Design review of a minibinder against copper resistance protein C

The starting design was a helical minibinder of 65 residues, set against copper resistance protein C from Enterobacteriaceae.

Target sequence: MVFGARQLTFLAVIASFTPSTVFAHAHLVSQTPAADVTVTPAPSKLTLSFSEGVEPGFSGVTLNGPQQQKPATGKVQLAAGNAKTLIVPLETVLTAGDWRVDWHVVSVDGHKTHGSYRFHVK

Starting binder: FPLSEEDIERIMAYLREKYPGVSPEEFERFREYMEDLAEYAEGFESFEEVRRVMERLFEKFLAQQ

Predicted complex (target, then binder):
Amino acid sequence: MVFGARQLTFLAVIASFTPSTVFAHAHLVSQTPAADVTVTPAPSKLTLSFSEGVEPGFSGVTLNGPQQQKPATGKVQLAAGNAKTLIVPLETVLTAGDWRVDWHVVSVDGHKTHGSYRFHVK
Amino acid sequence: FPLSEEDIERIMAYLREKYPGVSPEEFERFREYMEDLAEYAEGFESFEEVRRVMERLFEKFLAQQ
């Protein structure tokens, strides 16, 4: 009498429950002054609102103005109660002309993004 | 507060102690990631602030592995 090996058909639940890799990149959604507008008077701050939360310690802007001006900004910080919005205080009065904002951020998920936009001061 | 190579090593020492189950390869990849972020690290006010942010990013990094 031979006992056959009972085949356990393992329901190999290889439910590879692999979470999908989520690439959360912060994209600029809106800004003040808005891109491509003319403003008067010159703004005292910039705001940049993103699609994701951003890490202010890894985030910043460079301002580029007429005659290759690059004035320093105040410390970049989050808007109160809003992890998606950077506040950039301006500690000098921007002169009339075209201005380019070059921004870079790291999202709260750790992804670097950068971009630029322009506005005009009358 | 710039993120120096010394600060990176201090953060790595902290992470190795707190997360002993993580492989040397995973630690090396995260160290390289921190080095890549270092040029952006101009808005921190203290080592403790950057360490906390880097630890949060480390936990997300592990979740993506």

The binder met the target with its second and third helices and the loop between them. Its Leu37, Tyr40, Ala41, Phe44, Val53 and Met54 gathered around Phe58, in a target loop, and Tyr40 also reached the target strands at His104, Val105, Val106 and Lys112. Around this nonpolar centre lay salt bridges to the target's Glu55, Lys75, Asp109 and Lys112. All structures and outcomes here are model predictions, and none has been checked by experiment. Each variant was built on, and compared with, the best design so far, called the incumbent.

1. Leu37 in helix 2, which lay against target Phe58 and Lys112, was changed to Ile. Lys60 in helix 3, which touched target Val108 and formed a salt bridge with Asp109, went to Val. Predicted affinity was higher, and this variant became the incumbent. Ile37 kept the leucine's partners, while Val60 touched only Asp109. The salt bridge was evidently dispensable, though the contacts do not explain the gain.

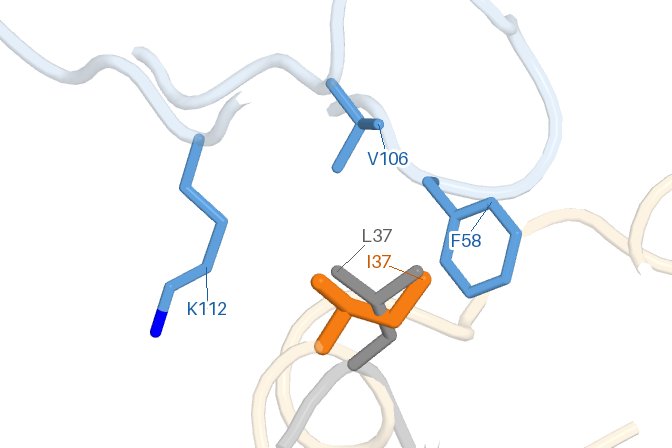
Leu37 to Ile beside target Phe58, Val106 and Lys112, with the old side chain gray, the new one orange and the target's residues blue. The close-ups each come from a single predicted structure, whose polar contacts are dashed; only those that persist from model to model count as bonds in the text.

2. Glu39 in helix 2, salt-bridged to target Lys112, was changed to Asp. Glu42 in the loop, hydrogen-bonded to target His104 and backbone to backbone with Gly57, became Gln. Predicted affinity was essentially unchanged, and the incumbent stayed. Asp39 held the salt bridge, and Gln42 kept only the backbone bond. Either acid seemed to serve at 39, and the His104 bond appeared to matter little.

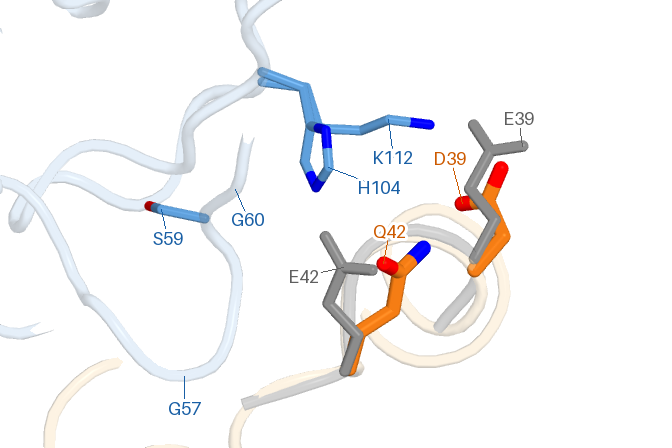
Glu42 to Gln and Glu39 to Asp, with target Gly57, His104 and Lys112.

3. Gly43 to Ser altered a loop residue whose backbone bonded to that of target Gly57. Val53 to Tyr enlarged a helix 3 residue resting on target Glu55 and Phe58. Predicted affinity was much lower. Ser43 lost the backbone bond, Tyr53 touched only Phe58, and binder Arg56 lost a hydrogen bond to the backbone of target Val108. The loop may need glycine's flexibility, or the ring may have been too bulky for a close approach.

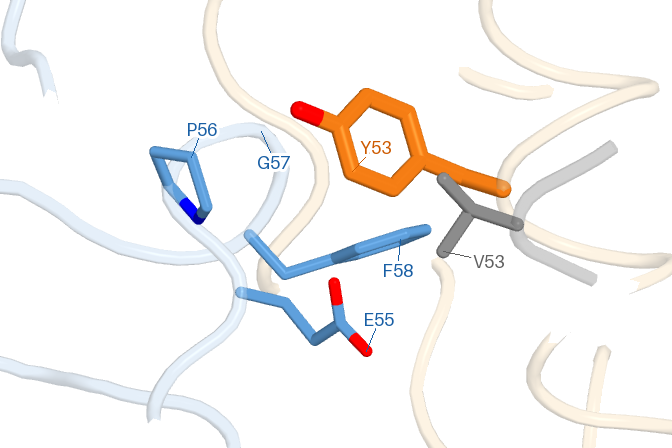
Val53 to Tyr, with target Glu55, Pro56, Gly57 and Phe58.

4. Glu42, bonded to target Gly57 and His104, was changed to Arg, and its loop neighbour Phe44, lying against target Gly57 and Phe58, to Tyr. The variant had much lower predicted affinity. Arg42 kept only the Gly57 bond, and Tyr44 retained the old partners, while binder Glu45 and Arg56 lost contacts with target Lys75 and Val108, respectively. A hydroxyl in a snug nonpolar site could be costly, as could the charge reversal.

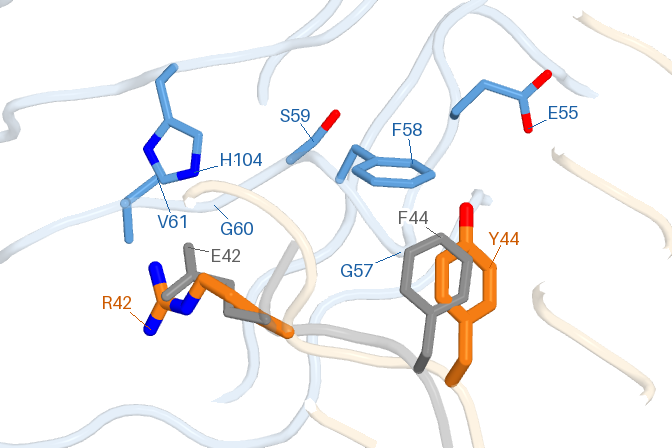
Phe44 to Tyr and Glu42 to Arg, with target Gly57, Phe58 and His104.

5. Glu39 to Arg and Tyr40 to Arg replaced the acid paired with target Lys112 and the ring spanning target Phe58, His104, Val105, Val106 and Lys112. Arg56 to Lys altered a contact with target Glu55 and Val108, and Gln64, which grazed target Asp109, went to Ala. Predicted affinity fell sharply. Arg39 and Ala64 made no lasting contact, and Lys56 kept only the Glu55 salt bridge. Arg40 touched His104 and brought positive charge near Lys112. Trading a broad aromatic contact for repulsion was a likely cause, though it was not isolated.

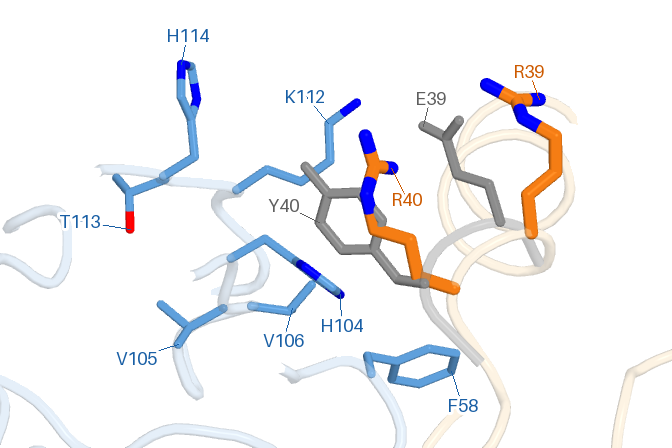
Tyr40 to Arg and Glu39 to Arg, with target Phe58, His104, Val105, Val106 and Lys112.

6. Asp36 in helix 2, which held target Lys112 by a salt bridge and a backbone hydrogen bond, was changed to Trp. Val60, against target Asp109, became Met. Predicted affinity was lower. Trp36 kept the backbone bond and leaned on the lysine, and Met60 still met Asp109. Nonpolar contact was probably a poor substitute for the charge pair.

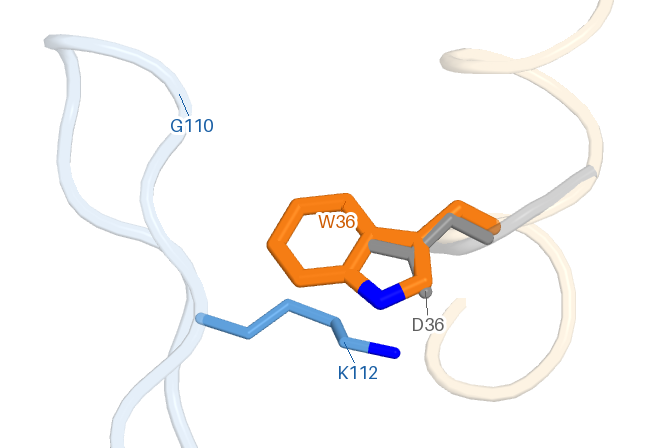
Asp36 to Trp, with target Gly110 and Lys112.

7. Ile37 to Glu and Tyr40 to Asp placed acids at positions that touched target Phe58 and Lys112, with Tyr40 also covering the strand from His104 to Val106. Gly43, bonded to target Gly57, went to Ala, and Val60, against target Asp109, to Ile. Predicted affinity was far lower. The binder could not be placed reliably, so no new contacts could be read. Burying carboxylates against Phe58 and Val106 would plausibly cost more than the nearby lysine could repay.

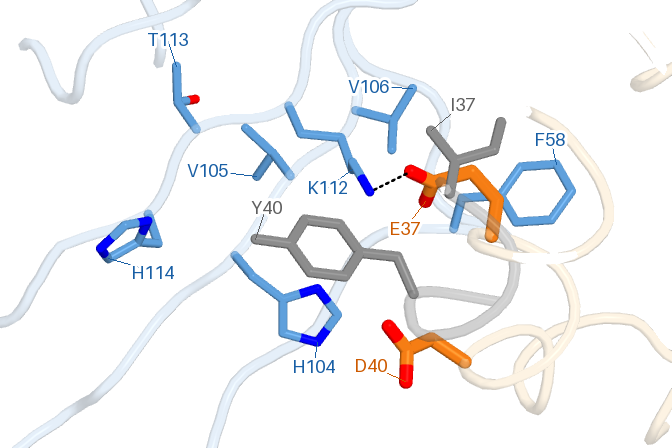
Tyr40 to Asp and Ile37 to Glu, with target Phe58, His104, Val106 and Lys112.

8. Ile37, against target Phe58 and Lys112, was changed to Tyr, while Tyr40, which shared those partners and covered target His104 to Val106, became Leu. The result was much lower predicted affinity. Tyr37 left Phe58 for Val106, Gly110 and Lys112, hydrogen-bonding to the Gly110 backbone, and Leu40 reached only Phe58 and Lys112. Binder Glu39 lost its salt bridge and Asp36 its backbone bond to that lysine. Nonpolar character alone seemed insufficient, and the place of the ring probably mattered.

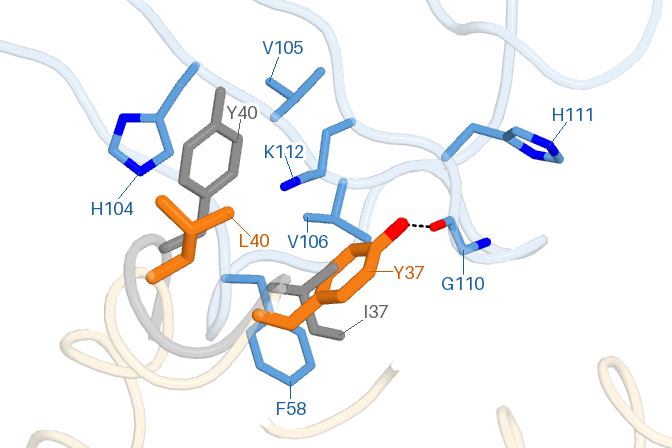
Tyr40 to Leu and Ile37 to Tyr, with target Phe58, His104, Val106, Gly110 and Lys112.

9. Tyr33 in helix 2, which rested on target Gly110 and hydrogen-bonded to its backbone, was changed to Met. Val53, against target Glu55 and Phe58, went to Leu. Predicted affinity dropped steeply. Met33 touched Gly110 without the bond, and Leu53 kept the valine's partners. As in variant 3, binder Glu45 no longer lay against target Lys75 and Arg56 lost its bond to target Val108. Extra bulk at 53 may have shifted helix 3, although Met33 could also have contributed.

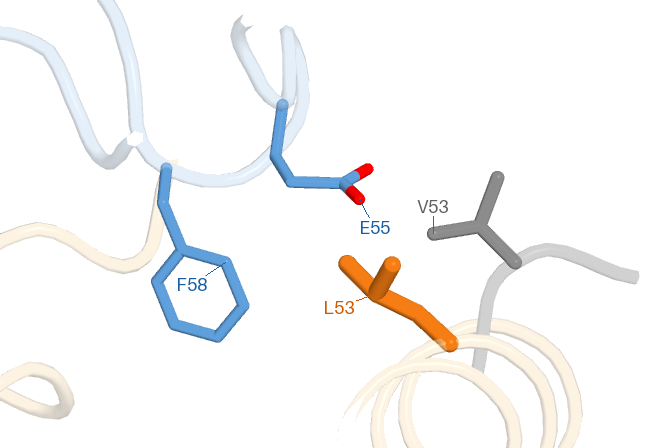
Val53 to Leu, with target Glu55 and Phe58.

10. Glu39, paired with target Lys112, and Glu42, bonded to target Gly57 and His104, were both changed to Arg. Predicted affinity was lower. Arg39 sat near the like-charged Lys112, Arg42 kept only its backbone bond, and binder Tyr40 slipped off target Val105. Repulsion was a likely cause. The loss was smaller than in variants 4 and 5, suggesting that their other changes had done harm too.

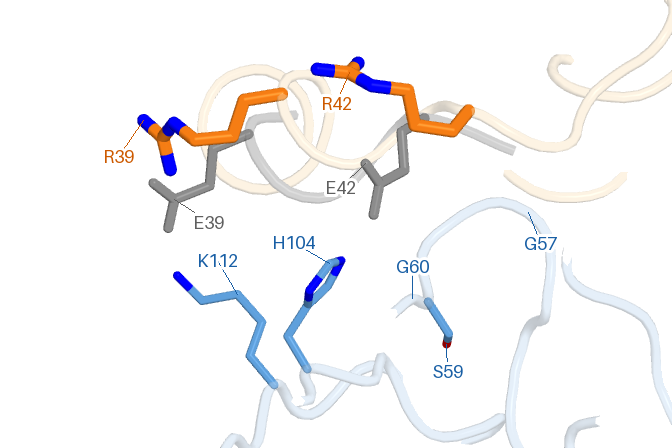
Glu42 to Arg and Glu39 to Arg, with target Gly57, His104 and Lys112.

11. Glu42, with its bonds to target Gly57 and His104, was shortened to Asp, and Val53, against target Glu55 and Phe58, to Ala. Predicted affinity rose, making this the incumbent. Both new residues only brushed the target, but binder Leu57 now met target Phe58 and binder Glu49 formed a salt bridge with target Lys75. Arg56 lost its bond to target Val108. A smaller residue at 53 may have let helix 3 settle better, which would fit the results with Tyr and Leu, though Asp42 may share the credit.

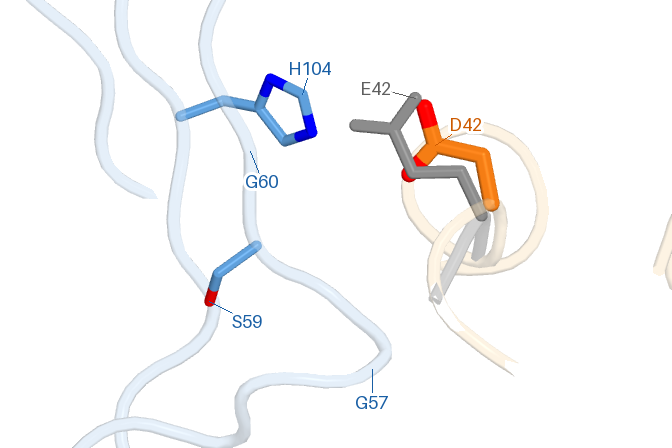
Glu42 to Asp, with target Gly57, Ser59 and His104.

12. Ser4, in a loop with no lasting target contact, was changed to Thr, and Leu57 in helix 3, against target Phe58, to Ile. This variant's predicted affinity was lower. Thr4 stayed off the interface, while Ile57 touched target Glu55, Phe58 and Gly110. Binder Ile37 gained target Val106, but Tyr33 lost its hydrogen bond to Gly110. The β-branched isoleucine may have disturbed the tyrosine's fit.

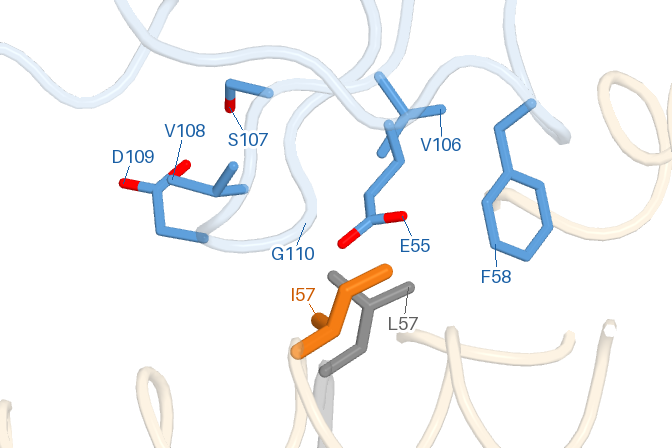
Leu57 to Ile, with target Glu55, Phe58, Val106 and Gly110.

13. Leu57, against target Phe58, was again changed to Ile, now with Val22 to Ala in a loop that made no stable target contact. Predicted affinity was again lower. Ala22 remained off the interface, Ile57 met the same partners as before, and binder Tyr33 once more lost its bond to target Gly110. The repetition pointed to Ile57 as the cause in this background.

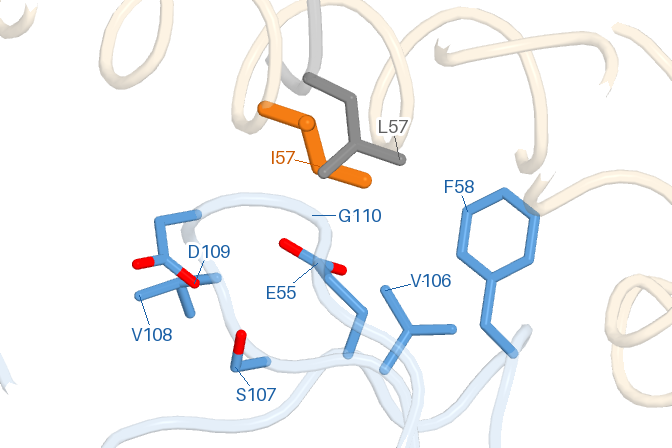
Leu57 to Ile, with target Glu55, Phe58, Val108 and Gly110.

14. Tyr33, which touched and hydrogen-bonded to target Gly110, was changed to Pro. Asp36, tied to target Lys112 through both charge and backbone, became Asn. Predicted affinity went down. Pro33 left the target, and Asn36 kept only the backbone bond, although binder Ile37 and Leu57 gained target Val106 and Val108, respectively. The missing charge echoed variant 6, and proline may also have strained helix 2.

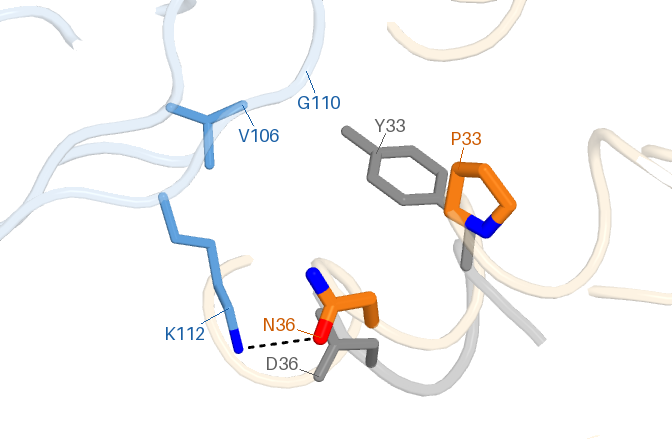
Asp36 to Asn and Tyr33 to Pro, with target Val106, Gly110 and Lys112.

15. Pro2, off the interface, was changed to Glu, and Tyr33, bonded to target Gly110, to Ile. Glu45 in the loop, which lay against target Lys75 in a salt bridge, went to Asp, and Leu57, against target Phe58, to Ile. Predicted affinity was higher, and the variant took over as incumbent. Glu2 made no lasting contact, Ile33 only skimmed Gly110, Asp45 kept the salt bridge, and Ile57 met Glu55 and Phe58. Binder Asp36, Ile37 and Val60 gained close contact with target Lys112, Val106 and Val108, respectively. Removing the tyrosine may have made room for Ile57, but no single change could be credited.

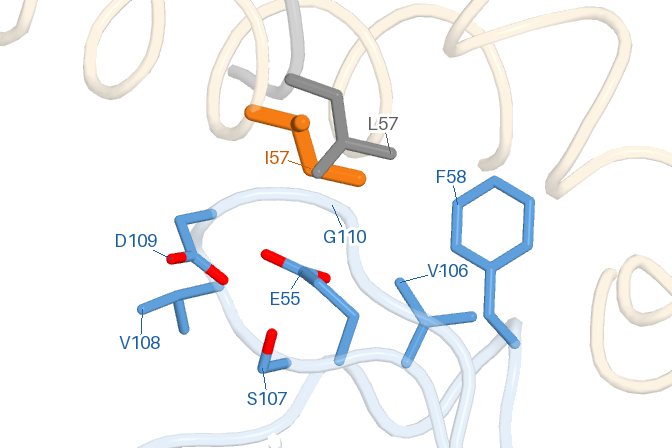
Leu57 to Ile, with target Glu55, Phe58, Val106 and Val108.

16. Ala41 in the loop, against target Phe58, was changed to Asp, and Glu49 in helix 3, salt-bridged to target Lys75, to Met. Lower predicted affinity followed. Asp41 made only glancing contact with target Gly57 and Phe58, and Met49 made no lasting contact at all. Both a charge beside the ring and the lost salt bridge were plausible costs.

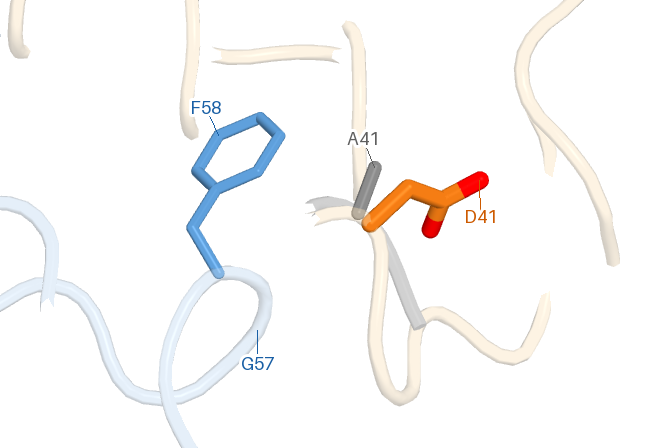
Ala41 to Asp, with target Gly57 and Phe58.

17. Ala53, which only brushed target Glu55 and Phe58, was returned to Val, and Ile57, which lay against both, was changed to Phe. Predicted affinity was much lower. Val53 met both residues, and Phe57 spread further, to target Val106, Val108 and Gly110. Binder Asp42 gained a backbone bond to target Gly57, but Val60 lost Val108. The wider contact probably reflected crowding beneath helix 3.

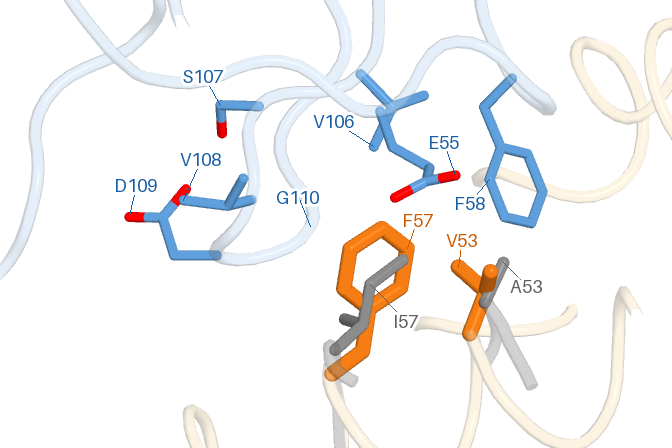
Ile57 to Phe and Ala53 to Val, with target Glu55, Phe58, Val106, Val108 and Gly110.

The best design was variant 15, with a confidently modelled interface and far higher predicted affinity than the start. It carried Leu37 to Ile and Lys60 to Val from variant 1, Glu42 to Asp and Val53 to Ala from variant 11, and its own Pro2 to Glu, Tyr33 to Ile, Glu45 to Asp and Leu57 to Ile.

Final binder: FELSEEDIERIMAYLREKYPGVSPEEFERFREIMEDIAEYADGFDSFEEVRRAMERIFEVFLAQQ

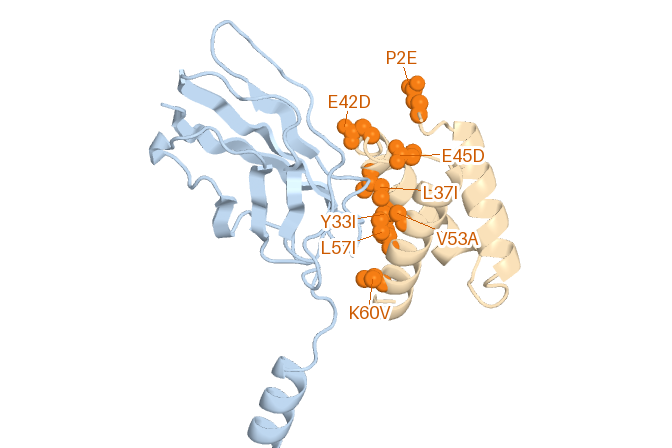
The final complex, with the target pale blue, the binder pale orange and the side chains that differ from the start as orange spheres.

Since changes always came in groups, the preferences at single positions are inferences. The predictions favor a fitted nonpolar collar around target Phe58, made of binder Ile37, Ala41, Phe44, Met54 and Ile57, with the ring of Tyr40 extending across target His104 to Val106. Position 53 did best as a small alanine, and Ile57 appeared in an improved design only once Tyr33 was gone. Glycine at 43 preserved the backbone bond to target Gly57, and valine at 60 suited target Val108 and Asp109.

At the rim, the predictions favor acids at binder 36 and 39 for target Lys112, acids at 45 and 49 for target Lys75, and Arg56 for target Glu55. They argue against charges inside the collar, positive residues near Lys112, replacing Tyr40, and added bulk at 53 or 57. Overall, they favor side chains sized to fit around Phe58 over those that simply touch more of the target.